The surface covered on the target, a SitI3 family protein from Paenibacillus, consisted of short strands, their neighboring loops and a stretch near the C-terminus of the sequence shown. The binder was an antibody Fv.

Target sequence: MRIDETIGQLGFSIALIDTSDNPFGYESKFLSSDFKYNQSLNFRLDNDWDSIEGTKNILMVVFDIIDSTDSNFLFLHNDNECFYRVGGFLKINNEEGFWNRAEYRTFIETRDYQEMQ

Starting binder: VH: EVQLVESGGGLVQPGGSLRLSCAASEFTVNDYLISWVRQAPGKGLEWVSVIWPDGDTNYADSVKGRFTISRDSSKNTLYLQMNSLRAEDTAVYYCARPSDVPGFEYWGQGTLVTVSS VL: DIQMTQPPSPLFASVGDRVTITCRASQSIRTELAWYQQKPGKAPKLLIYKASKLQSGVPSRFSGSGSETEFTLTISSLQPDDFATYYCQQSKKPPFTFGQGTKVEIK

Co-folded model of the target and the binder:
Amino acid sequence: MRIDETIGQLGFSIALIDTSDNPFGYESKFLSSDFKYNQSLNFRLDNDWDSIEGTKNILMVVFDIIDSTDSNFLFLHNDNECFYRVGGFLKINNEEGFWNRAEYRTFIETRDYQEMQ
Amino acid sequence: EVQLVESGGGLVQPGGSLRLSCAASEFTVNDYLISWVRQAPGKGLEWVSVIWPDGDTNYADSVKGRFTISRDSSKNTLYLQMNSLRAEDTAVYYCARPSDVPGFEYWGQGTLVTVSS
Amino acid sequence: DIQMTQPPSPLFASVGDRVTITCRASQSIRTELAWYQQKPGKAPKLLIYKASKLQSGVPSRFSGSGSETEFTLTISSLQPDDFATYYCQQSKKPPFTFGQGTKVEIK
Repeated sequence: MRIDETIGQLGFSIALIDTSDNPFGYESKFLSSDFKYNQSLNFRLDNDWDSIEGTKNILMVVFDIIDSTDSNFLFLHNDNECFYRVGGFLKINNEEGFWNRAEYRTFIETRDYQEMQ
Repeated sequence: EVQLVESGGGLVQPGGSLRLSCAASEFTVNDYLISWVRQAPGKGLEWVSVIWPDGDTNYADSVKGRFTISRDSSKNTLYLQMNSLRAEDTAVYYCARPSDVPGFEYWGQGTLVTVSS
Repeated sequence: DIQMTQPPSPLFASVGDRVTITCRASQSIRTELAWYQQKPGKAPKLLIYKASKLQSGVPSRFSGSGSETEFTLTISSLQPDDFATYYCQQSKKPPFTFGQGTKVEIK
């Protein structure tokens, strides 16, 4: 596990966790079965930063990672399942209004996505 | 290897009903989007329906209100309930899913539905 | 809905020819387009995804290009195994519509 000190300049710390031995995955409220994953990327906002700007910087990193691979993803913000990608299809969840904020919505507007119904 | 096997096709009269099955192996049916695609004899491919990992569904206009896509995780099987069948629903019906990229990599061999008096 | 149009079928060609098959979308689909090959009595086979990316196990004589509304599948040197029907499909959003198909037949 490694903490990236350069990313700390963006108002958050990051940890990468190998979860290859987890047989159960994440118990999703919205997906029909548990989300299986072999890695978890955990972000924690710096208390001294504006939370909106810190979250925006997290999303910048998250979407850079997403653009670099074909892998399946589930993104959580404080237990809100904000989006997933499965089979190359991006689907967003706006039930709690996460994407109503313009600072966050810009990250999906340049991409093909469907919204959960 | 990922496999999809359709069954349940047959001869049915107009206005009748039929339920198709798509048995999945080597993956859990709830973990991927899976589509039904049909092909009338001597004609082209027509996308029919999809079910998403979150349970959302979409339908082609030609079948909306008459067909219902569903799945049963205990049997690892996708279904297409077809009601109010018409002659133009005569086709070979395939189930298909993507790999990790957009595009349907995996197909069954199809099951024939004939709607005729 | 997004309509996918392929030119009239069939397309006649000889072994060794460079074959191009076109597909037009009624609105921009960026690069969210797949190409399939289908032979009689068989399920379709995925050749190309995201307009230009070659699926694993597909011969390198197949290539795809285009974006937005105009797309092309190219077979650089047609082989006997390539006489088949070719479909485009938009993968941007449901309904995931197919083109009408272009049958490649021997001249």

Every structure and outcome came from computer prediction, not from an assay. Numbering runs sequentially along each chain rather than by an antibody scheme. Binder residues are marked heavy or light, and unmarked residues belong to the target. Each trial was built on the best design so far, the incumbent, and compared with it.

Trial 1 put threonine in place of heavy Trp52, a CDR-H2 residue that lay against Phe89, Lys91 and Gln114. The mutation was computed to be strongly unfavorable, and the starting design remained the incumbent. The variant could not be placed reliably on the target. Probably a small side chain could not replace the broad indole surface spanning those residues.

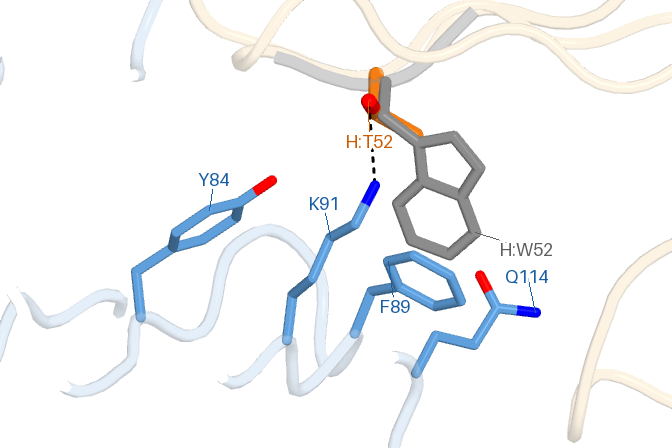
Threonine in place of heavy Trp52 near Tyr84, Phe89, Lys91 and Gln114, with the old side chain gray, the new one orange and the target's residues blue. Here and below, any dashes link polar atoms that lie close in one sampled model; the text goes by what most predictions agree on, which may be fewer bonds.

Trial 2 combined phenylalanine in place of heavy Leu33 (CDR-H1) with glutamate in place of heavy Asp100 (CDR-H3). The leucine had packed against Phe89, and the aspartate had shared a backbone hydrogen bond with Gly88. The pair was expected to hurt and was dropped. The phenylalanine touched Gly87 and Phe89, while the glutamate kept the backbone bond and added a hydrogen bond to Asn72. However, heavy Trp52 lost Gln114, and heavy Asp54 no longer packed against Lys91. The larger ring may have disturbed CDR-H2, though neither mutation was tested alone.

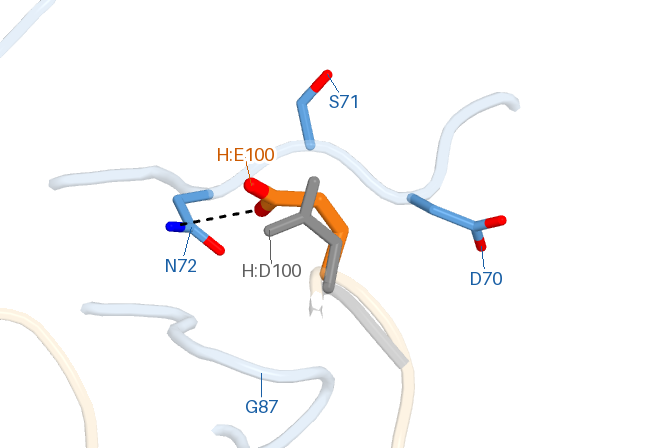
Glutamate in place of heavy Asp100, with the target's Asp70, Ser71, Asn72 and Gly87.

Trial 3 placed isoleucine in place of heavy Pro53 (CDR-H2) and asparagine in place of heavy Asp100. The proline had rested on Tyr84 and Val86 and hydrogen-bonded through its backbone to Ser32, while the aspartate held the backbone bond to Gly88. Computed to be favorable, this design became the incumbent. Isoleucine preserved the proline's contacts and also reached Leu31. Asparagine kept the Gly88 bond and packed against Asp70, and light Arg30 gained a hydrogen bond to the backbone of Arg111. Fuller hydrophobic packing and the removal of a negative charge near Asp70 were both plausible causes, and their shares could not be separated.

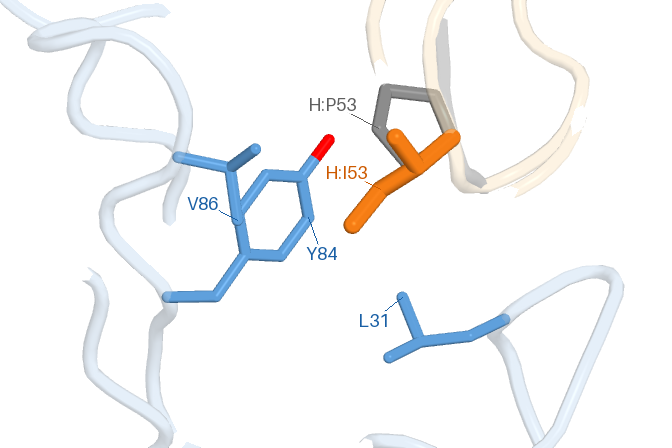
Isoleucine in place of heavy Pro53, with the target's Leu31, Tyr84 and Val86.

In trial 4, glutamate went in place of heavy Asp54 (CDR-H2) and tyrosine in place of heavy Ser99 (CDR-H3). The aspartate had touched Leu31, hydrogen-bonded to Tyr84 and formed a salt bridge with Lys91; the serine had only grazed Gly87. Together the mutations were computed to be unfavorable, and neither was kept. Glutamate retained the old interactions and reached Met116, the tyrosine merely brushed Asn72 and Gly87, and light Tyr49 gained a hydrogen bond to Asp70. These contacts did not explain the result.

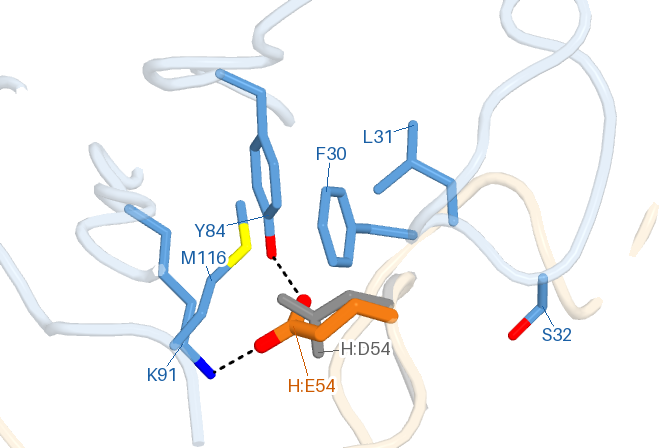
Glutamate in place of heavy Asp54, with the target's Phe30, Leu31, Ser32, Tyr84, Lys91 and Met116.

Trial 5 introduced glycine in place of light Glu32 (CDR-L1) and serine in place of light Lys92 (CDR-L3). The glutamate had pressed its negative charge close to Asp112. The lysine had formed a salt bridge with that same aspartate and a backbone hydrogen bond to Gln114. The combination was expected to help, and both mutations were carried forward. Glycine hardly touched Asp112, while serine hydrogen-bonded to it. Light Arg30 lost its bond to the Arg111 backbone, and light Lys50 came near the like-charged Arg85. Relief of repulsion at Asp112 may have outweighed these costs and the lost salt bridge, although the trial isolated neither mutation.

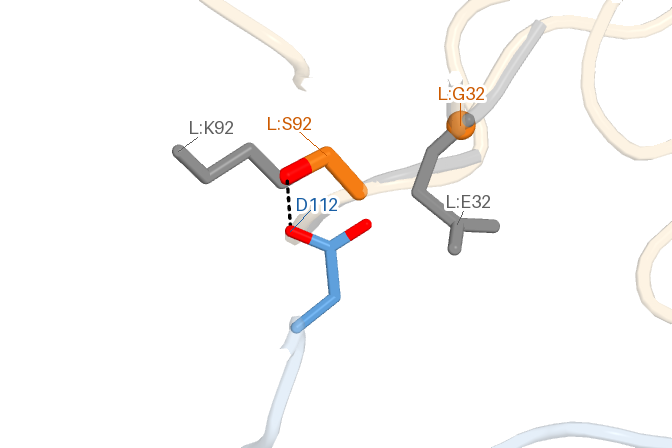
Serine in place of light Lys92 and glycine in place of light Glu32, with the target's Asp112.

Trial 6 changed CDR-L3, with arginine in place of light Lys93 and glycine in place of light Phe96. The lysine had skimmed Gln114, and the phenylalanine had packed against Phe89. This variant was expected to hurt badly, so the incumbent stood. Arginine formed a salt bridge with Asp112 and lay against Gln114, but glycine made no lasting contact. Light Ser91 also lost Phe89, and heavy Pro98 lost Gly87. The likelier cause was a gap opened beside Phe89, though the arginine could not be cleared.

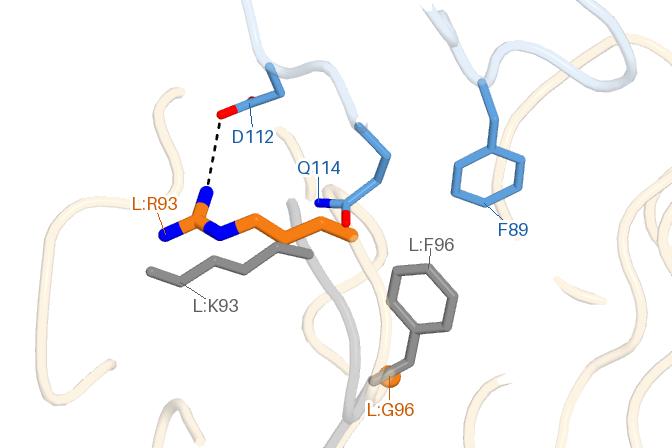
Arginine in place of light Lys93 and glycine in place of light Phe96, with the target's Phe89, Asp112 and Gln114.

Trial 7 tested phenylalanine in place of heavy Pro98, which sat in CDR-H3 against Gly87 and Phe89. The mutation was computed to be unfavorable and was discarded. The new ring touched Phe89 but not Gly87. Despite small gains elsewhere, heavy Pro102 lost Gly88, and light Arg30 lost its contacts with Glu109 and Thr110. Proline's compact, rigid ring may have held the loop in a shape that fitted the target's glycine turn.

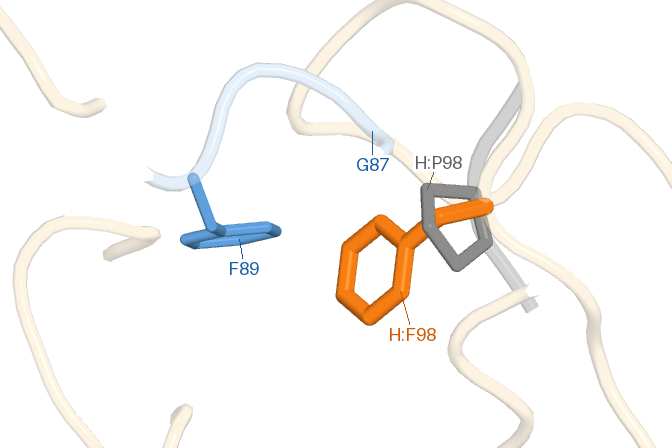
Phenylalanine in place of heavy Pro98, with the target's Gly87 and Phe89.

Trial 8 paired asparagine in place of heavy Gly55 (CDR-H2) with leucine in place of heavy Pro102 (CDR-H3). The glycine had lightly touched Ser32, and the proline had lain against Gly88 and Phe89. The pair was expected to hurt, leaving the incumbent unchanged. Both new residues kept the old contacts, and heavy Asn30 even gained hydrogen bonds to Ser32. The contacts thus offered no explanation, although replacing either glycine or proline can alter a loop's preferred shape.

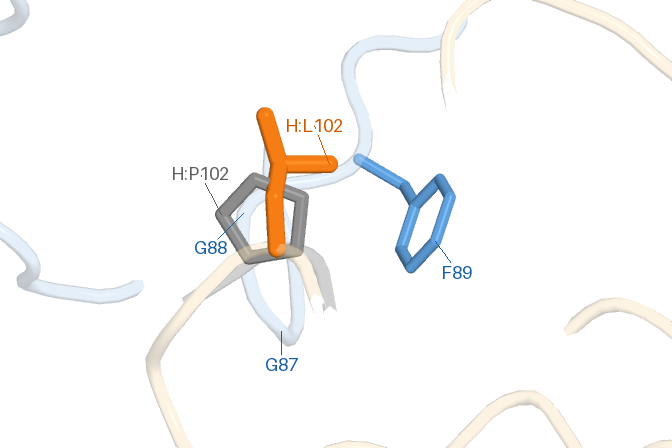
Leucine in place of heavy Pro102, with the target's Gly87, Gly88 and Phe89.

Trial 9 put aspartate in place of heavy Gly103, a CDR-H3 residue with no persistent target contact. The computed effect was severely unfavorable, and glycine was retained. No dependable arrangement of the complex emerged. The position may have needed a backbone conformation open to glycine, or lacked room for a charged side chain.

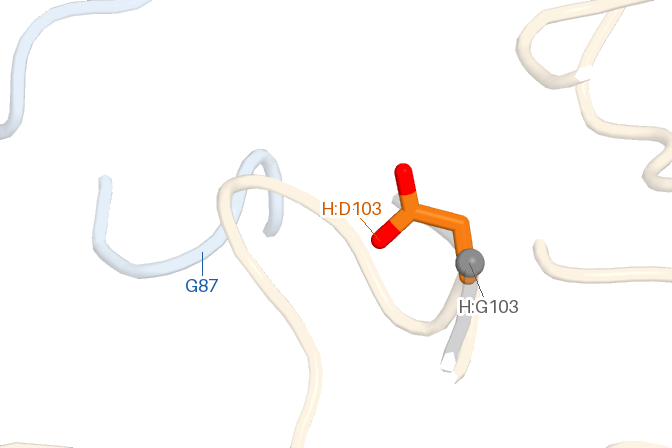
Aspartate in place of heavy Gly103, with the variant laid onto the earlier design's pose and the target's Gly87 drawn.

Trial 10 examined tyrosine in place of light Phe96, whose ring met Phe89. It was computed to be roughly neutral, and the incumbent stayed. Tyrosine packed against Phe89 as well. Read alongside trial 6, this suggested that the aromatic ring mattered and that an added hydroxyl was tolerated.

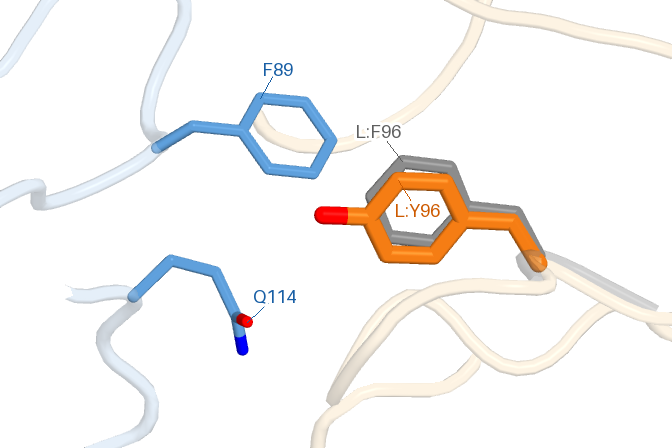
Tyrosine in place of light Phe96, with the target's Phe89 and Gln114.

Trial 11 brought together leucine in place of heavy Asn100 and glycine in place of light Arg30 (CDR-L1). The asparagine had touched Asp70 and bonded to the Gly88 backbone. The arginine had hydrogen-bonded to the backbones of Glu109 and Thr110, packed against Thr110 and Arg111, and formed a salt bridge with Asp112. The mutations were computed to be unfavorable and were set aside. Leucine maintained the asparagine's contacts, whereas glycine kept none of the arginine's. Losing the arginine was the more evident cost, though a nonpolar leucine beside Asp70 may have contributed.

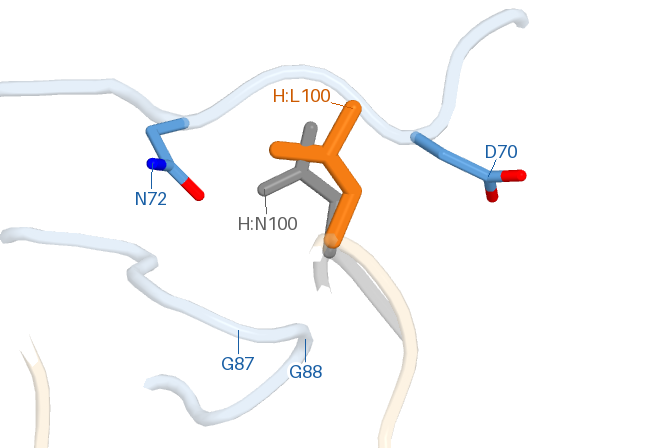
Leucine in place of heavy Asn100, with the target's Asp70, Asn72, Gly87 and Gly88.

In trial 12, leucine stood in place of light Pro94, a CDR-L3 residue resting on Gln114. Little difference was expected from it, so proline stayed. Leucine made the same contact, and light Lys50 no longer sat close to Arg85. Either nonpolar side chain apparently sufficed against Gln114.

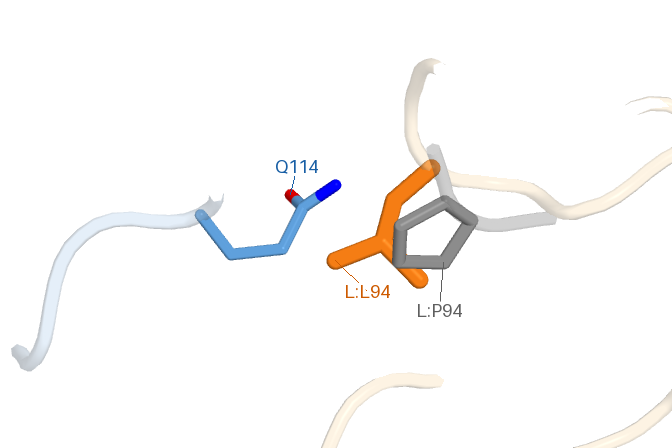
Leucine in place of light Pro94, with the target's Gln114.

Trial 13 tried isoleucine in place of heavy Tyr32 in CDR-H1, which in the incumbent made only glancing contact with Asn72 and Val86. The mutation was computed to be favorable and gave a new incumbent. Isoleucine packed against Val86. A compact, branched aliphatic side chain probably fitted that valine better than the long, flat tyrosine had.

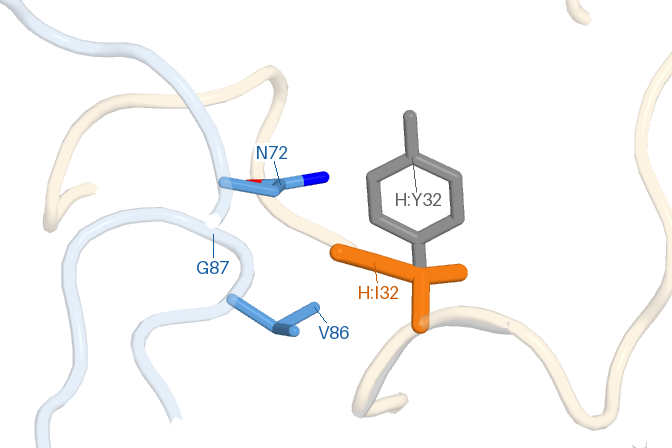
Isoleucine in place of heavy Tyr32, with the target's Asn72, Val86 and Gly87.

Trial 14 put alanine in place of heavy Leu33, which lay against Phe89. It was expected to hurt and was not kept. Alanine had no stable contact with the target, heavy Trp52 lost Gln114, and light Ser91 lost Phe89. Since the variant with phenylalanine here had also fared worse, albeit with a second mutation, leucine seemed close to the size this space needed.

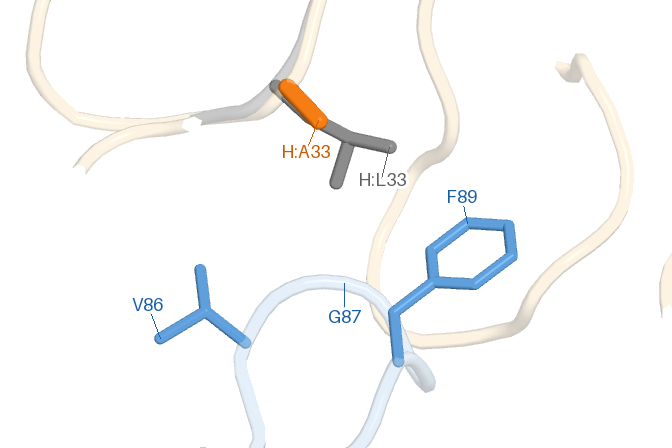
Alanine in place of heavy Leu33, with the target's Val86, Gly87 and Phe89.

Trial 15 moved to the framework, with leucine in place of light Tyr49, which just reached Asp70. The computed outcome was essentially unchanged, and the incumbent held. Leucine made no consistent target contact, and heavy Pro98 shifted its packing from Gly87 to Phe89. The tyrosine's marginal contact apparently contributed little.

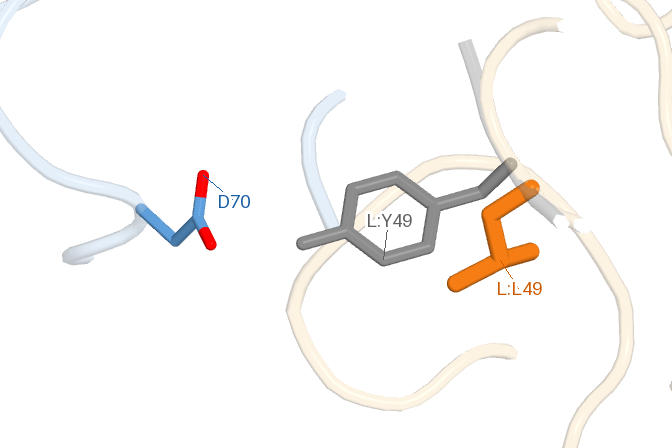
Leucine in place of light Tyr49, with the target's Asp70.

Trial 16 combined lysine in place of heavy Pro98 with leucine in place of light Ser92. The proline had packed against Gly87, and the serine had hydrogen-bonded to Asp112. The pair was computed to be highly unfavorable and was rejected. The prediction did not settle on a trustworthy complex. Lysine may have disrupted CDR-H3, consistent with trial 7, while leucine could not offer Asp112 a side-chain hydrogen bond. Either or both could have been responsible.

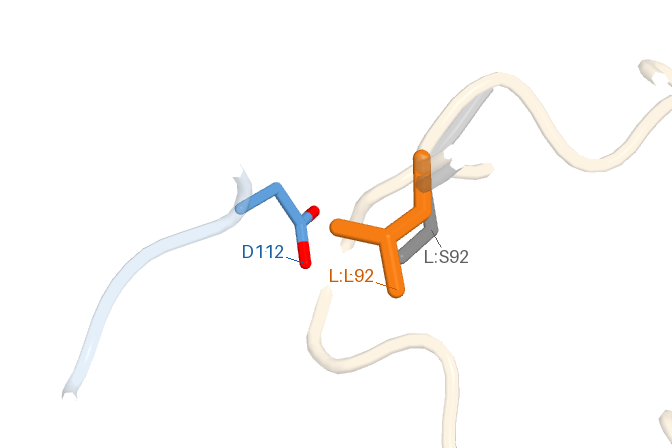
Leucine in place of light Ser92, with the variant laid onto the earlier design's pose and the target's Asp112 drawn.

The best design overall was the incumbent from trial 13, computed to be far more favorable than the start, with a confidently predicted interface. It carried heavy Ile32, Ile53 and Asn100, and light Gly32 and Ser92.

Final binder: VH: EVQLVESGGGLVQPGGSLRLSCAASEFTVNDILISWVRQAPGKGLEWVSVIWIDGDTNYADSVKGRFTISRDSSKNTLYLQMNSLRAEDTAVYYCARPSNVPGFEYWGQGTLVTVSS VL: DIQMTQPPSPLFASVGDRVTITCRASQSIRTGLAWYQQKPGKAPKLLIYKASKLQSGVPSRFSGSGSETEFTLTISSLQPDDFATYYCQQSSKPPFTFGQGTKVEIK

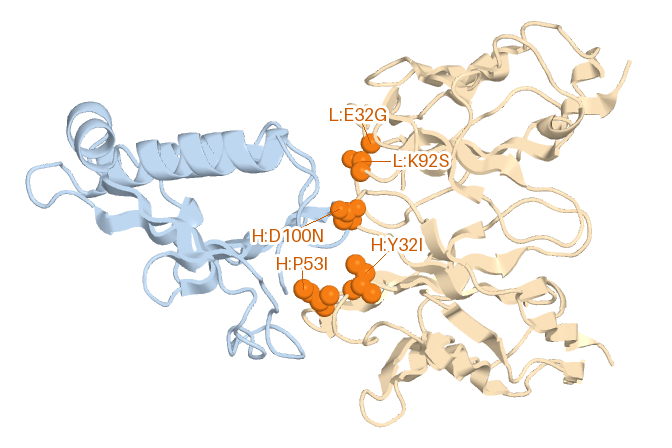
The whole final complex, with the target pale blue, the binder pale orange and the side chains that differ from the start as orange spheres.

Against this target, the predictions favored close nonpolar packing around Phe89, supplied by heavy Trp52, a medium-sized heavy Leu33 and an aromatic ring at light position 96. Val86 suited branched aliphatic side chains, shown directly for heavy Ile32 and within a paired change for heavy Ile53. The Gly87–Gly88 turn was best met by a CDR-H3 that kept heavy Pro98, Gly103 and possibly Pro102, with neutral heavy Asn100 near Asp70.

Around that core, the favored design set heavy Asp54 and Asp56 against Lys91, and offered Asp112 a salt bridge from light Arg30 and a hydrogen bond from light Ser92, with no acid at light position 32. Light positions 49 and 94 tolerated leucine without gain. The predictions argued against shrinking the side chains around Phe89, replacing the residues that likely shaped CDR-H3, and, more tentatively, placing negative charge beside Asp70 or Asp112.